# Fitting a nanobody to an Actinomadura DUF6907 protein

How can one binder cover nonpolar rings while satisfying the charged groups around them? This site on a DUF6907 domain-containing protein from Actinomadura places a phenylalanine and a proline-rich loop among acidic and basic side chains. Burying nonpolar surface is generally favorable, but polar groups that lose their water need new partners.

Target sequence: MNTITTRDGLQVTLQPCPTWCTTDHFDPGTYLHLEDGFHHLSEPVDILTTDISRIPDGEPTTVQMRLKAFTAPLNAAPGPTRVELALLDNEDAAVELTPQLARRIAAALHALGERAER

Starting nanobody: QVQLQESGGGLVQAGGSLRLSCAASGRISDFDVMGWFRKAPGKEREFVAAIYLLDDYTYYADSVKGRFAFSRDNAKNTVYLQMNSLKPEDTAVYYCVAIQFPRGVRISPSSKSYWGQGTQVTVSS

A model of the two together, with the target as the first chain:
């Protein structure tokens, strides 16, 4: 366990990470916002949707997905695990999904992909 | 800038009940988490309860689980903490907190929190 100091000078012992967390909360270069809460993040899954060779000066759109869990301010235990779905483009839009909604979206995408090949 | 105003605190005998309210100047649906925290004399601030606005998942500190209930009323832009079976150790200043998760994947993973001014709850034996 590591003890860290908040912006208000409060010392806090960090809660254990989820097993899938790859965020290094103890890296000296990482700023922990314990008064704001913080997220545990998994390694992302990235899927390129655009052939970068077609747009030499553009940035390809990447669909990025990963697990996230929020730890509430002042070192409470992590809350529920969510799936982040993001489009890495000019706006880097993202949504958080419950596990159920993530599975519904996956099923819908799968079904539509099959229909489009017909 | 979001402003939060707590109310409903007061003096109550052990075993009694209180309901705290927290009114937000913005829409509470614009946040990802609403929470309650408390500060007792001589102790550090501690987490009490949170509600995750995506799906209304509620989450409580072990010390209050089964006695406190978090709820919200979007039409009144207000969240509530129903506190039952109060004990003297529940005596504290209670703070409402609204939390926004970072938008976009290239921004720091830290959330932004907005804290109310607090309301005093005193539980006498």
């Amino acid at each position: 366990m590591n003890t860290i100091t908040t912006r208000d000078g409060l010392q806090v012992t960090l809660q254990p990470c989820p097993t899938w967390c790859t965020t290094d909360h103890f890296d000296p270069g990482t700023y922990l916002h314990l008064e704001d809460g913080f997220h545990h993040l998994s390694e992302p899954v990235d899927i390129l949707t655009t052939d970068i060779s077609r747009i030499p000066d553009g940035e390809p759109t990447t669909v990025q997905m990963r697990l996230k869990a929020f730890t509430a301010p002042l070192n409470a235990a992590p809350g529920p695990t969510r799936v982040e779905l993001a489009l890495l483009d000019n706006e880097d839009a993202a949504v958080e999904l419950t596990p159920q909604l993530a599975r519904r979206i996956a099923a819908a995408l799968h079904a539509l992909g099959e229909r489009a090949e017909r | 800038q979001v402003q939060l105003q707590e109310s409903g605190g007061g003096l109550v005998q052990a075993g009694g009940s209180l309901r705290l309210s927290c009114a937000a100047s913005g829409r509470i649906s614009d946040f990802d988490v609403m929470g309650w925290f408390r500060k007792a004399p001589g102790k550090e601030r501690e987490f009490v309860a949170a509600i995750y606005l995506l799906d209304d998942y509620t989450y409580y500190a072990d010390s209050v689980k089964g006695r406190f209930a978090f709820s919200r009323d979007n039409a009144k832009n207000t969240v509530y903490l129903q506190m039952n079976s109060l004990k003297p150790e529940d005596t504290a200043v209670y703070y409402c907190v609204a939390i926004q998760f970072p938008r976009g994947v290239r921004i720091s993973p830290s959330s932004k929190s907005y804290w109310g001014q607090g309301t005093q709850v005193t539980v006498s034996s």

All structures and outcomes here come from computational prediction, and none has been confirmed by experiment. Residues are numbered sequentially along each chain, without an antibody numbering scheme. Every mutation is in the binder, whose recognition loops are CDR1, CDR2 and CDR3. Each step starts from the best design so far and is judged against it.

## CDR3 beside the target's helix and strands

Problem 1. In CDR3, Ile99 rests against target Phe70 and Pro73. What does p.Ile99Phe do?

Solution. Predicted binding is about the same, so isoleucine stays. The ring keeps both contacts and also reaches target Asp36 and Ala72. Touching more residues does not necessarily improve an interface.

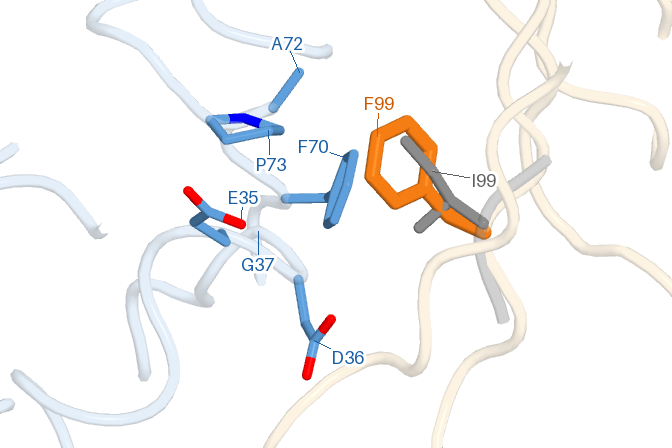
The p.Ile99Phe site, with the old side chain in gray, the new one in orange, and target residues including Phe70 and Pro73 in blue. In every panel, a dashed line is a polar contact in that particular model; a bond that most other predictions lack is treated as absent in the text.

Problem 2. Ser113, late in CDR3, hydrogen-bonds to the backbone of target Glu35 and, through both side chain and backbone, to target Asp36. How does p.Ser113Pro fare?

Solution. Predicted binding hardly changes, and the mutation is set aside. Proline, which cannot donate hydrogen bonds, lies against target Asp36 and Pro73, while binder Arg45 loses its salt bridge to target Glu35. The new packing may offset the lost polar contacts.

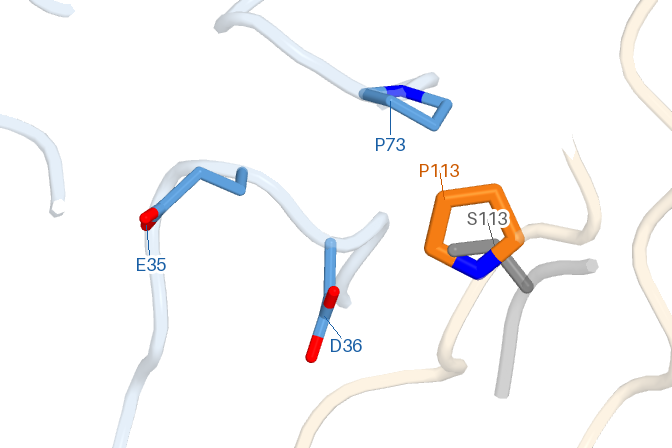
Mutation p.Ser113Pro beside target Glu35, Asp36 and Pro73.

Problem 3. Binder Ser113 thus still bonds to target Glu35 and Asp36. What happens when p.Ser113Ala removes its hydroxyl?

Solution. Predicted binding is stronger, and Ala113 is carried forward. It keeps the backbone hydrogen bond to target Asp36. Elsewhere, binder Tyr59 gains contact with target Pro80, and binder Tyr52 leaves target Phe70. The hydroxyl's bonds may not have repaid the cost of shedding water, though the contacts alone do not explain the gain.

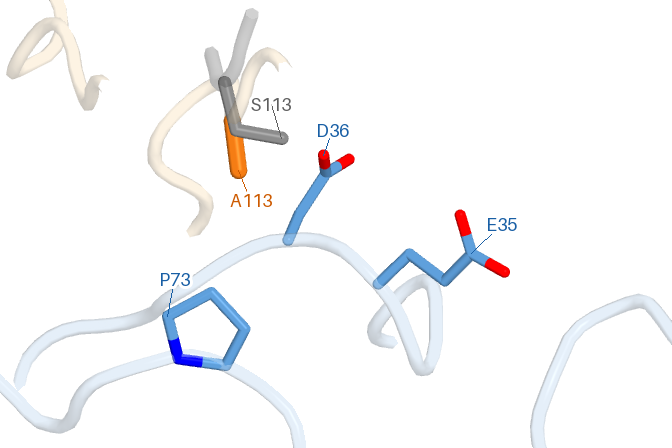
Mutation p.Ser113Ala beside target Glu35, Asp36 and Pro73.

Problem 4. Phe101 of CDR3 lies against target His39, Phe70 and Glu96. What follows from p.Phe101Leu?

Solution. Predicted binding is much weaker, so phenylalanine stays. The binder can no longer be placed reliably, leaving its new contacts unknown. Since leucine is also nonpolar, the ring's size and flat shape probably matter next to the target's two rings.

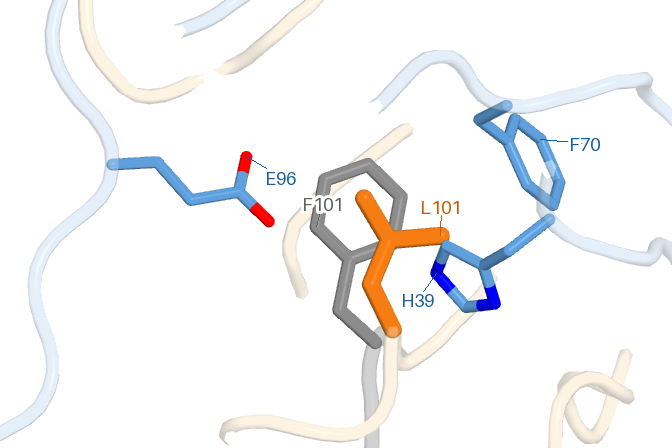
Target His39, Phe70 and Glu96 around p.Phe101Leu.

## CDR2 and CDR3 across the target's strands

Problem 5. Tyr52 of CDR2 touches target Pro80 and Arg82, while Ile107 of CDR3 has no lasting partner. How do p.Tyr52Arg and p.Ile107His fare together?

Solution. The pair makes predicted binding much weaker and is discarded. No dependable arrangement of the complex emerges. A positive charge near target Arg82 could be repelled, but the two mutations' effects cannot be separated.

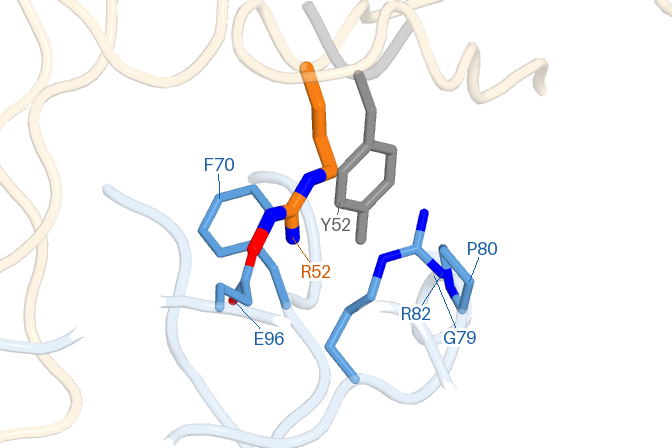
Mutation p.Tyr52Arg with target Phe70, Pro80 and Arg82.

Problem 6. Leu54 of CDR2 grazes target Glu96, and binder Ile99 meets target Phe70 and Pro73. What comes of p.Leu54Pro with p.Ile99Phe?

Solution. Predicted binding is much weaker, and neither is kept. The binder's placement is uncertain. Because Phe99 was tolerated in step 1, suspicion falls on proline, which may distort the CDR2 backbone, although it is not tested alone.

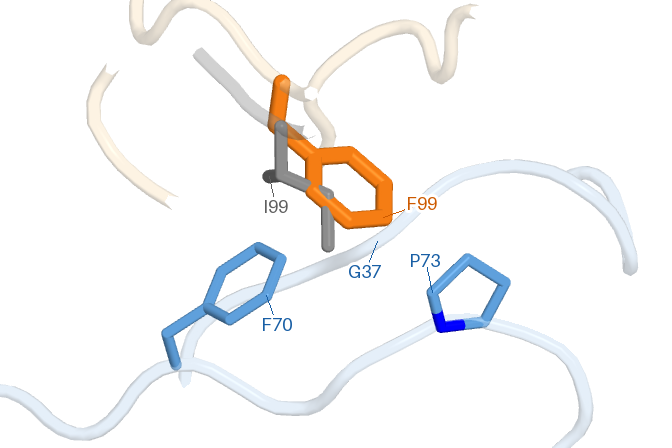
Mutation p.Ile99Phe with target Gly37, Phe70 and Pro73.

Problem 7. Within CDR3, Phe101 contacts target His39, Phe70 and Glu96, and Val105 contacts target Leu88 and Asp92. What do p.Phe101Ile and p.Val105Gly do?

Solution. They give weaker predicted binding and are dropped. The modelled complex is too uncertain to supply contacts. Both mutations remove nonpolar surface, and glycine may also loosen the loop, so either could contribute.

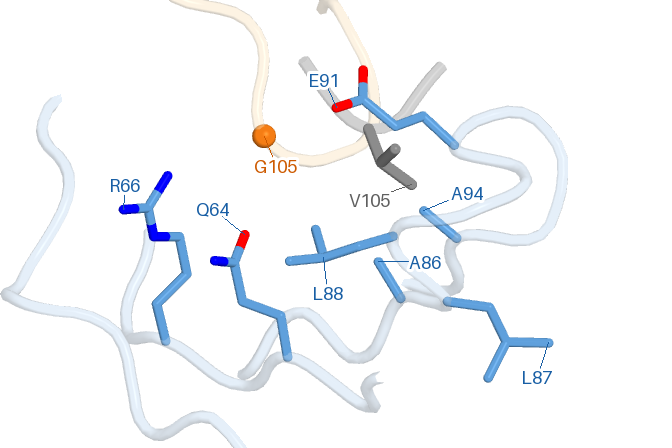
Target Ala86, Leu88 and Ala94 around p.Val105Gly.

Problem 8. Binder Phe101 still meets target His39, Phe70 and Glu96, while Ser110 of CDR3 only brushes target Asp36, Gly37 and Phe38. What about p.Phe101Val with p.Ser110Tyr?

Solution. Predicted binding is weaker, so the best design so far stands. Tyr110 hydrogen-bonds to target Thr30 and lies against it, Tyr31, Leu32 and Phe38. Val101, however, retains only target His39, and binder Tyr59 loses target Pro80. In light of step 4, losing the Phe101 ring plausibly outweighs anything the tyrosine adds.

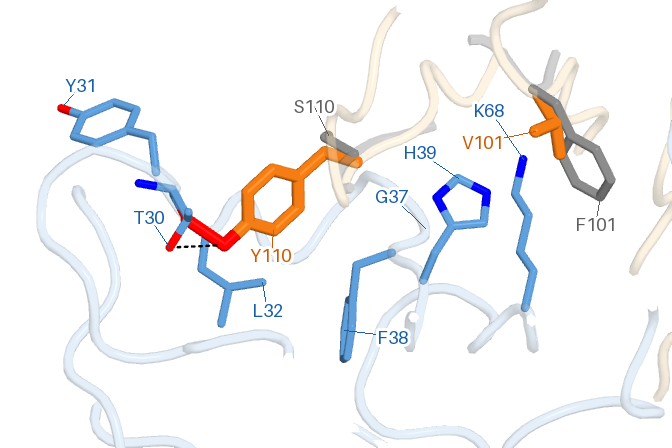
Mutations p.Ser110Tyr and p.Phe101Val with target Thr30, Tyr31, Leu32, Phe38 and His39.

Problem 9. Binder Ile99 sits against target Phe70 and Pro73. How does the smaller, more polar side chain of p.Ile99Thr do?

Solution. Predicted binding is essentially unchanged, and Ile99 remains. Threonine keeps target Phe70 but gives up Pro73, and binder Val105 parts from target Asp92. Those lost contacts appear dispensable here.

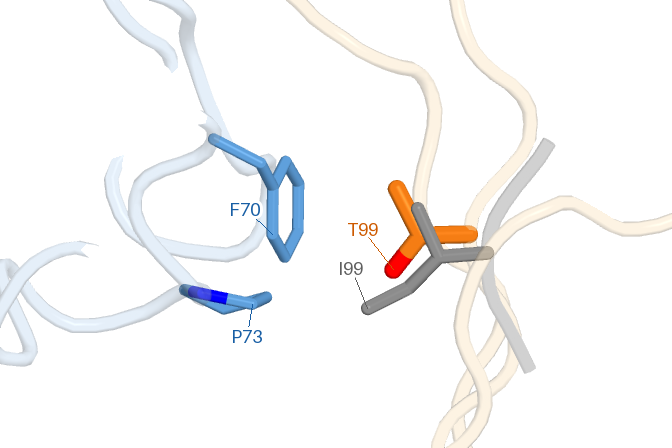
Mutation p.Ile99Thr beside target Phe70 and Pro73.

## Along the target's proline-rich loop

Problem 10. In CDR2, Tyr57 touches target Pro80, and Tyr59 touches target Gly79 and Pro80. What is the effect of p.Tyr57Leu with p.Tyr59Phe?

Solution. Weaker predicted binding rules out the pair. Leu57 still reaches target Pro80, but Phe59 has no consistent partner. Contacts also shift elsewhere: binder Tyr52 regains target Phe70, for example, while binder Val105 loses target Asp92. A looser hold on the target's loop may be responsible, though neither mutation is isolated.

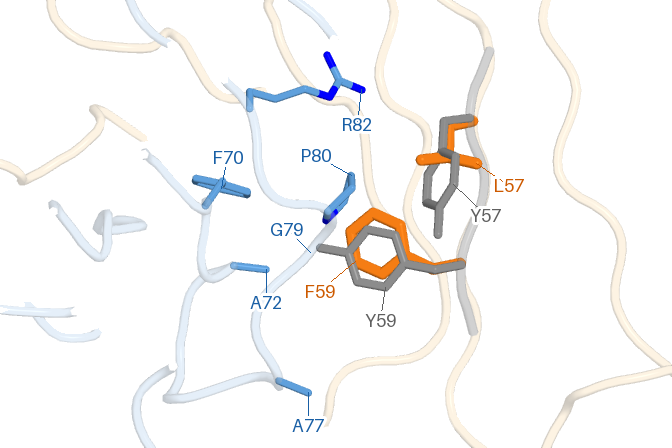
Mutations p.Tyr59Phe and p.Tyr57Leu near target Ala77, Gly79 and Pro80.

Problem 11. Binder Tyr52 lies against target Pro80 and Arg82. What does p.Tyr52Trp change?

Solution. Binding is predicted to be stronger, and Trp52 joins the best design so far. It spans target Phe70, Pro78, Gly79 and Pro80. Binder Leu54 now meets target Arg82 and Thr98, while binder Tyr59 leaves Gly79 and Pro80. The broad indole probably suits this surface because proline rings and exposed glycine backbone fit well against aromatic faces.

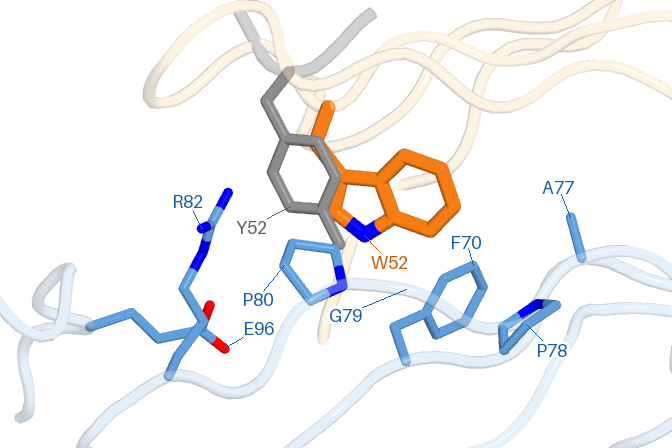
Target Phe70, Pro78, Gly79 and Pro80 around p.Tyr52Trp.

Problem 12. Binder Ile99 still contacts target Phe70 and Pro73. What happens with its isomer, in p.Ile99Leu?

Solution. Predicted binding becomes much weaker, and isoleucine is retained. Leucine touches the same residues, so the contacts do not explain the loss. Nor does a simple rule about size or branching, since both phenylalanine and threonine were tolerated in earlier designs.

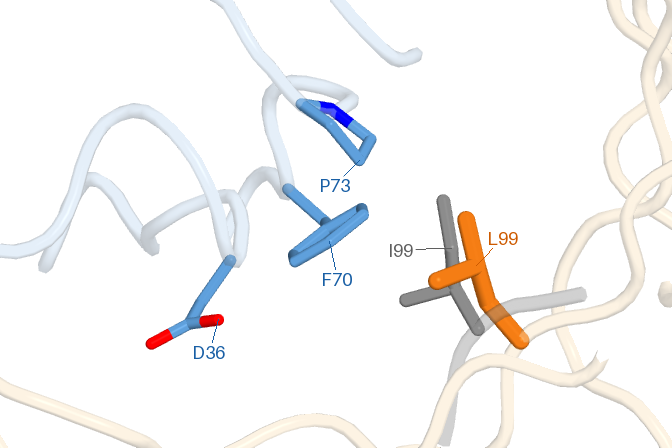
Mutation p.Ile99Leu with target Asp36, Phe70 and Pro73.

## Charged side chains and exposed backbone

Problem 13. Arg106 of CDR3 forms salt bridges with target Glu59 and Asp92 and hydrogen-bonds to the backbone of target Asp89. How does p.Arg106Ser fare?

Solution. Little changes in predicted binding, and Arg106 stays. Serine makes no persistent contact with the target. The arginine's interactions may only just repay the cost of immobilizing a flexible side chain and displacing its water.

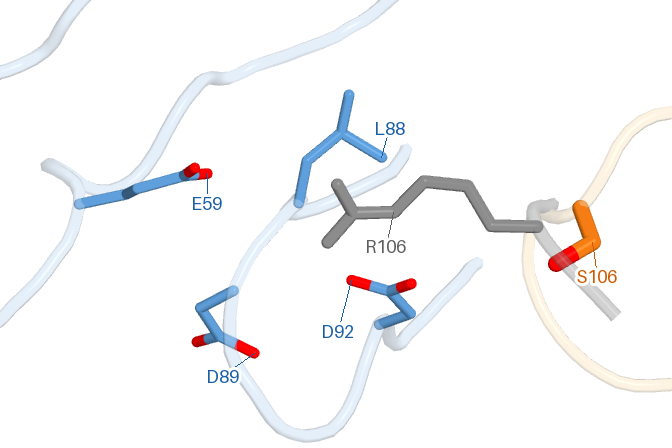
Mutation p.Arg106Ser with target Glu59, Asp89 and Asp92.

Problem 14. Leu54 of CDR2 now rests on target Arg82 and Thr98. What results from p.Leu54Tyr?

Solution. Predicted binding is much weaker, so leucine stays. Tyrosine loses both contacts and merely skims target Glu96, and neighboring binder Asp55 loses target Thr98. Contacts change as far away as the framework, suggesting that the larger ring fits poorly and shifts the binder.

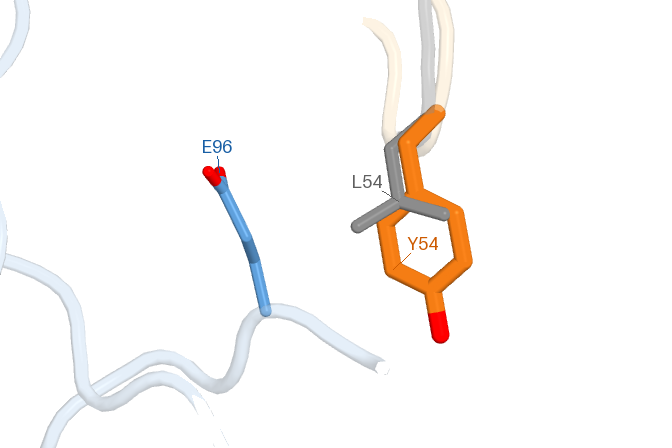
Mutation p.Leu54Tyr near target Glu96, with the old binder superimposed on the new pose.

Problem 15. Tyr59 of CDR2 now touches target Ala77 and Pro78, while Ser108 of CDR3 has no regular partner. What do p.Tyr59Gln and p.Ser108Tyr do together?

Solution. Predicted binding is stronger, and both are carried forward. Gln59 hydrogen-bonds to the backbone of target Ala77. Tyr108 lies against target His39 and Leu41 and hydrogen-bonds to target Glu84. Some packing is lost, including binder Phe101 against target Glu96. Each new side chain offers a donor to a target oxygen, which plausibly helps, but neither can be credited alone.

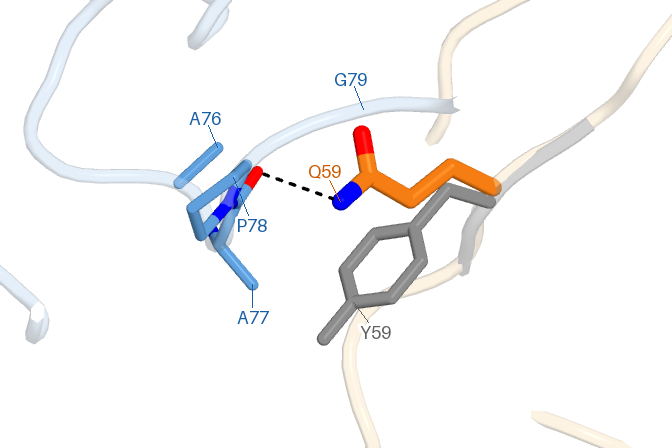
Mutation p.Tyr59Gln beside target Ala76, Ala77, Pro78 and Gly79.

## CDR3 near target Asp36 and His39

Problem 16. Binder Ala113 touches target Asp36 and bonds to it through its own backbone. What does p.Ala113Asn do?

Solution. Predicted binding stays level, and alanine is kept. Asparagine hydrogen-bonds to the backbone of target Asp36, while binder Arg45 loses its salt bridge and binder Asp32 approaches the like-charged target Glu96. Gains and losses may cancel, and the position appears to accept a polar side chain.

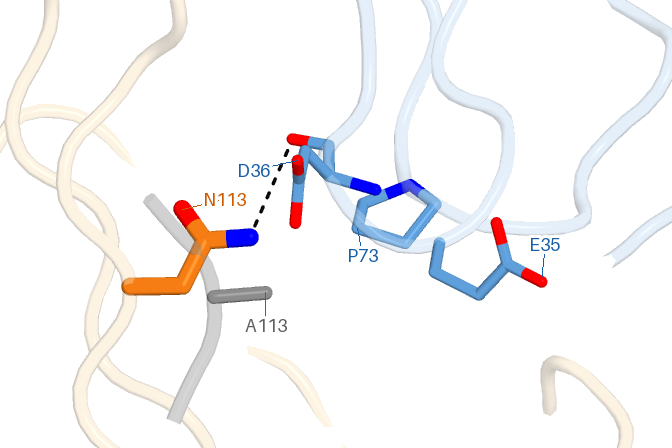
Target Glu35, Asp36 and Pro73 around p.Ala113Asn.

Problem 17. Pro102 of CDR3 makes only glancing contact with target His39. How does p.Pro102Asp fare?

Solution. There is no clear change in predicted binding, so proline remains. Aspartate finds no stable partner, and several contacts trade places elsewhere. This side chain probably lies too far from the target to matter much.

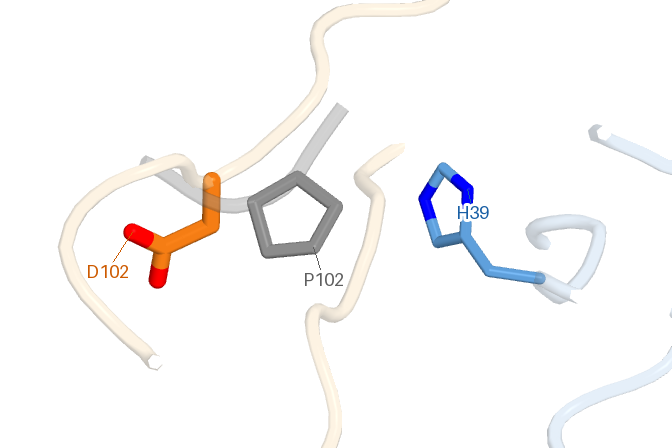
Mutation p.Pro102Asp near target His39.

Problem 18. Ser111 of CDR3 touches target Phe70. What follows from p.Ser111Ala?

Solution. Predicted binding is much the same, and serine stays. Alanine keeps the Phe70 contact and adds a hydrogen bond between its backbone and that of target Gly37. The hydroxyl seems unnecessary, and the extra bond brings no evident benefit.

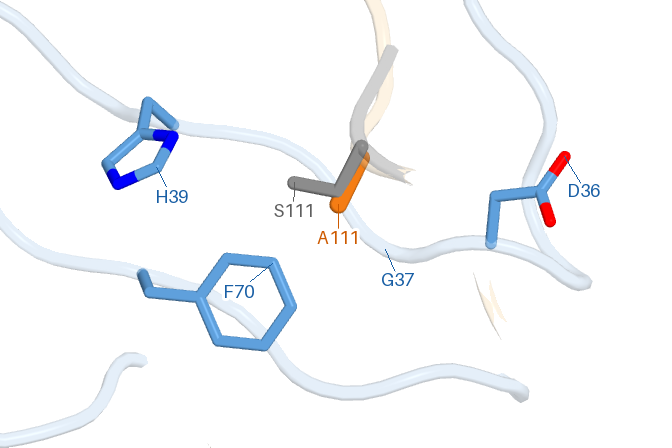
Mutation p.Ser111Ala with target Gly37, His39 and Phe70.

## The whole interface

The best design overall carries p.Tyr52Trp, p.Tyr59Gln, p.Ser108Tyr and p.Ser113Ala. Its predicted binding is much stronger than that of the starting nanobody, and its interface is modelled with moderate confidence.

Final nanobody: QVQLQESGGGLVQAGGSLRLSCAASGRISDFDVMGWFRKAPGKEREFVAAIWLLDDYTQYADSVKGRFAFSRDNAKNTVYLQMNSLKPEDTAVYYCVAIQFPRGVRIYPSSKAYWGQGTQVTVSS

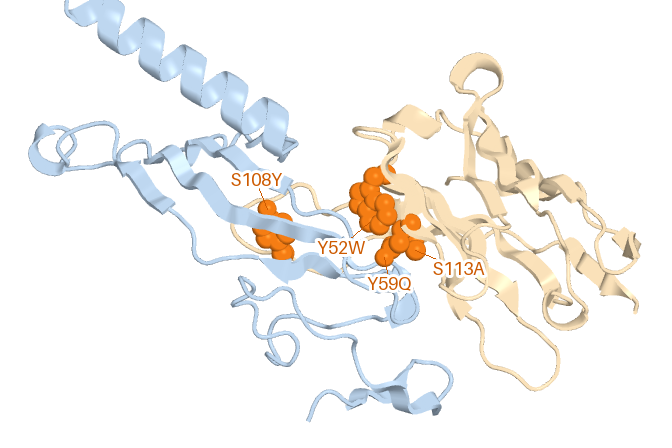
The final complex, with the target in pale blue, the binder in pale orange, and side chains that differ from the start as orange spheres.

The predictions favor aromatic cover around target Phe70, with phenylalanine at binder position 101 and tryptophan at 52 extending over the proline-rich loop. They also favor binder Leu54 against target Arg82 and Thr98, Ile99 against target Phe70 and Pro73, and Ala113 bonding through its backbone to target Asp36, although asparagine does about as well there. Binder Gln59 and Tyr108 are favored as a pair, reaching the backbone of target Ala77 and the carboxylate of target Glu84. Binder positions 102, 106 and 111 tolerate the replacements tried.

The predictions argue against leucine at binder position 99 or 101 and tyrosine at 54. With less certainty, because these mutations came in pairs, they also disfavor arginine at 52, proline at 54, isoleucine or valine at 101, and the combination of leucine at 57 with phenylalanine at 59. On this target, the fit of particular side chains appears to matter more than the number of contacts.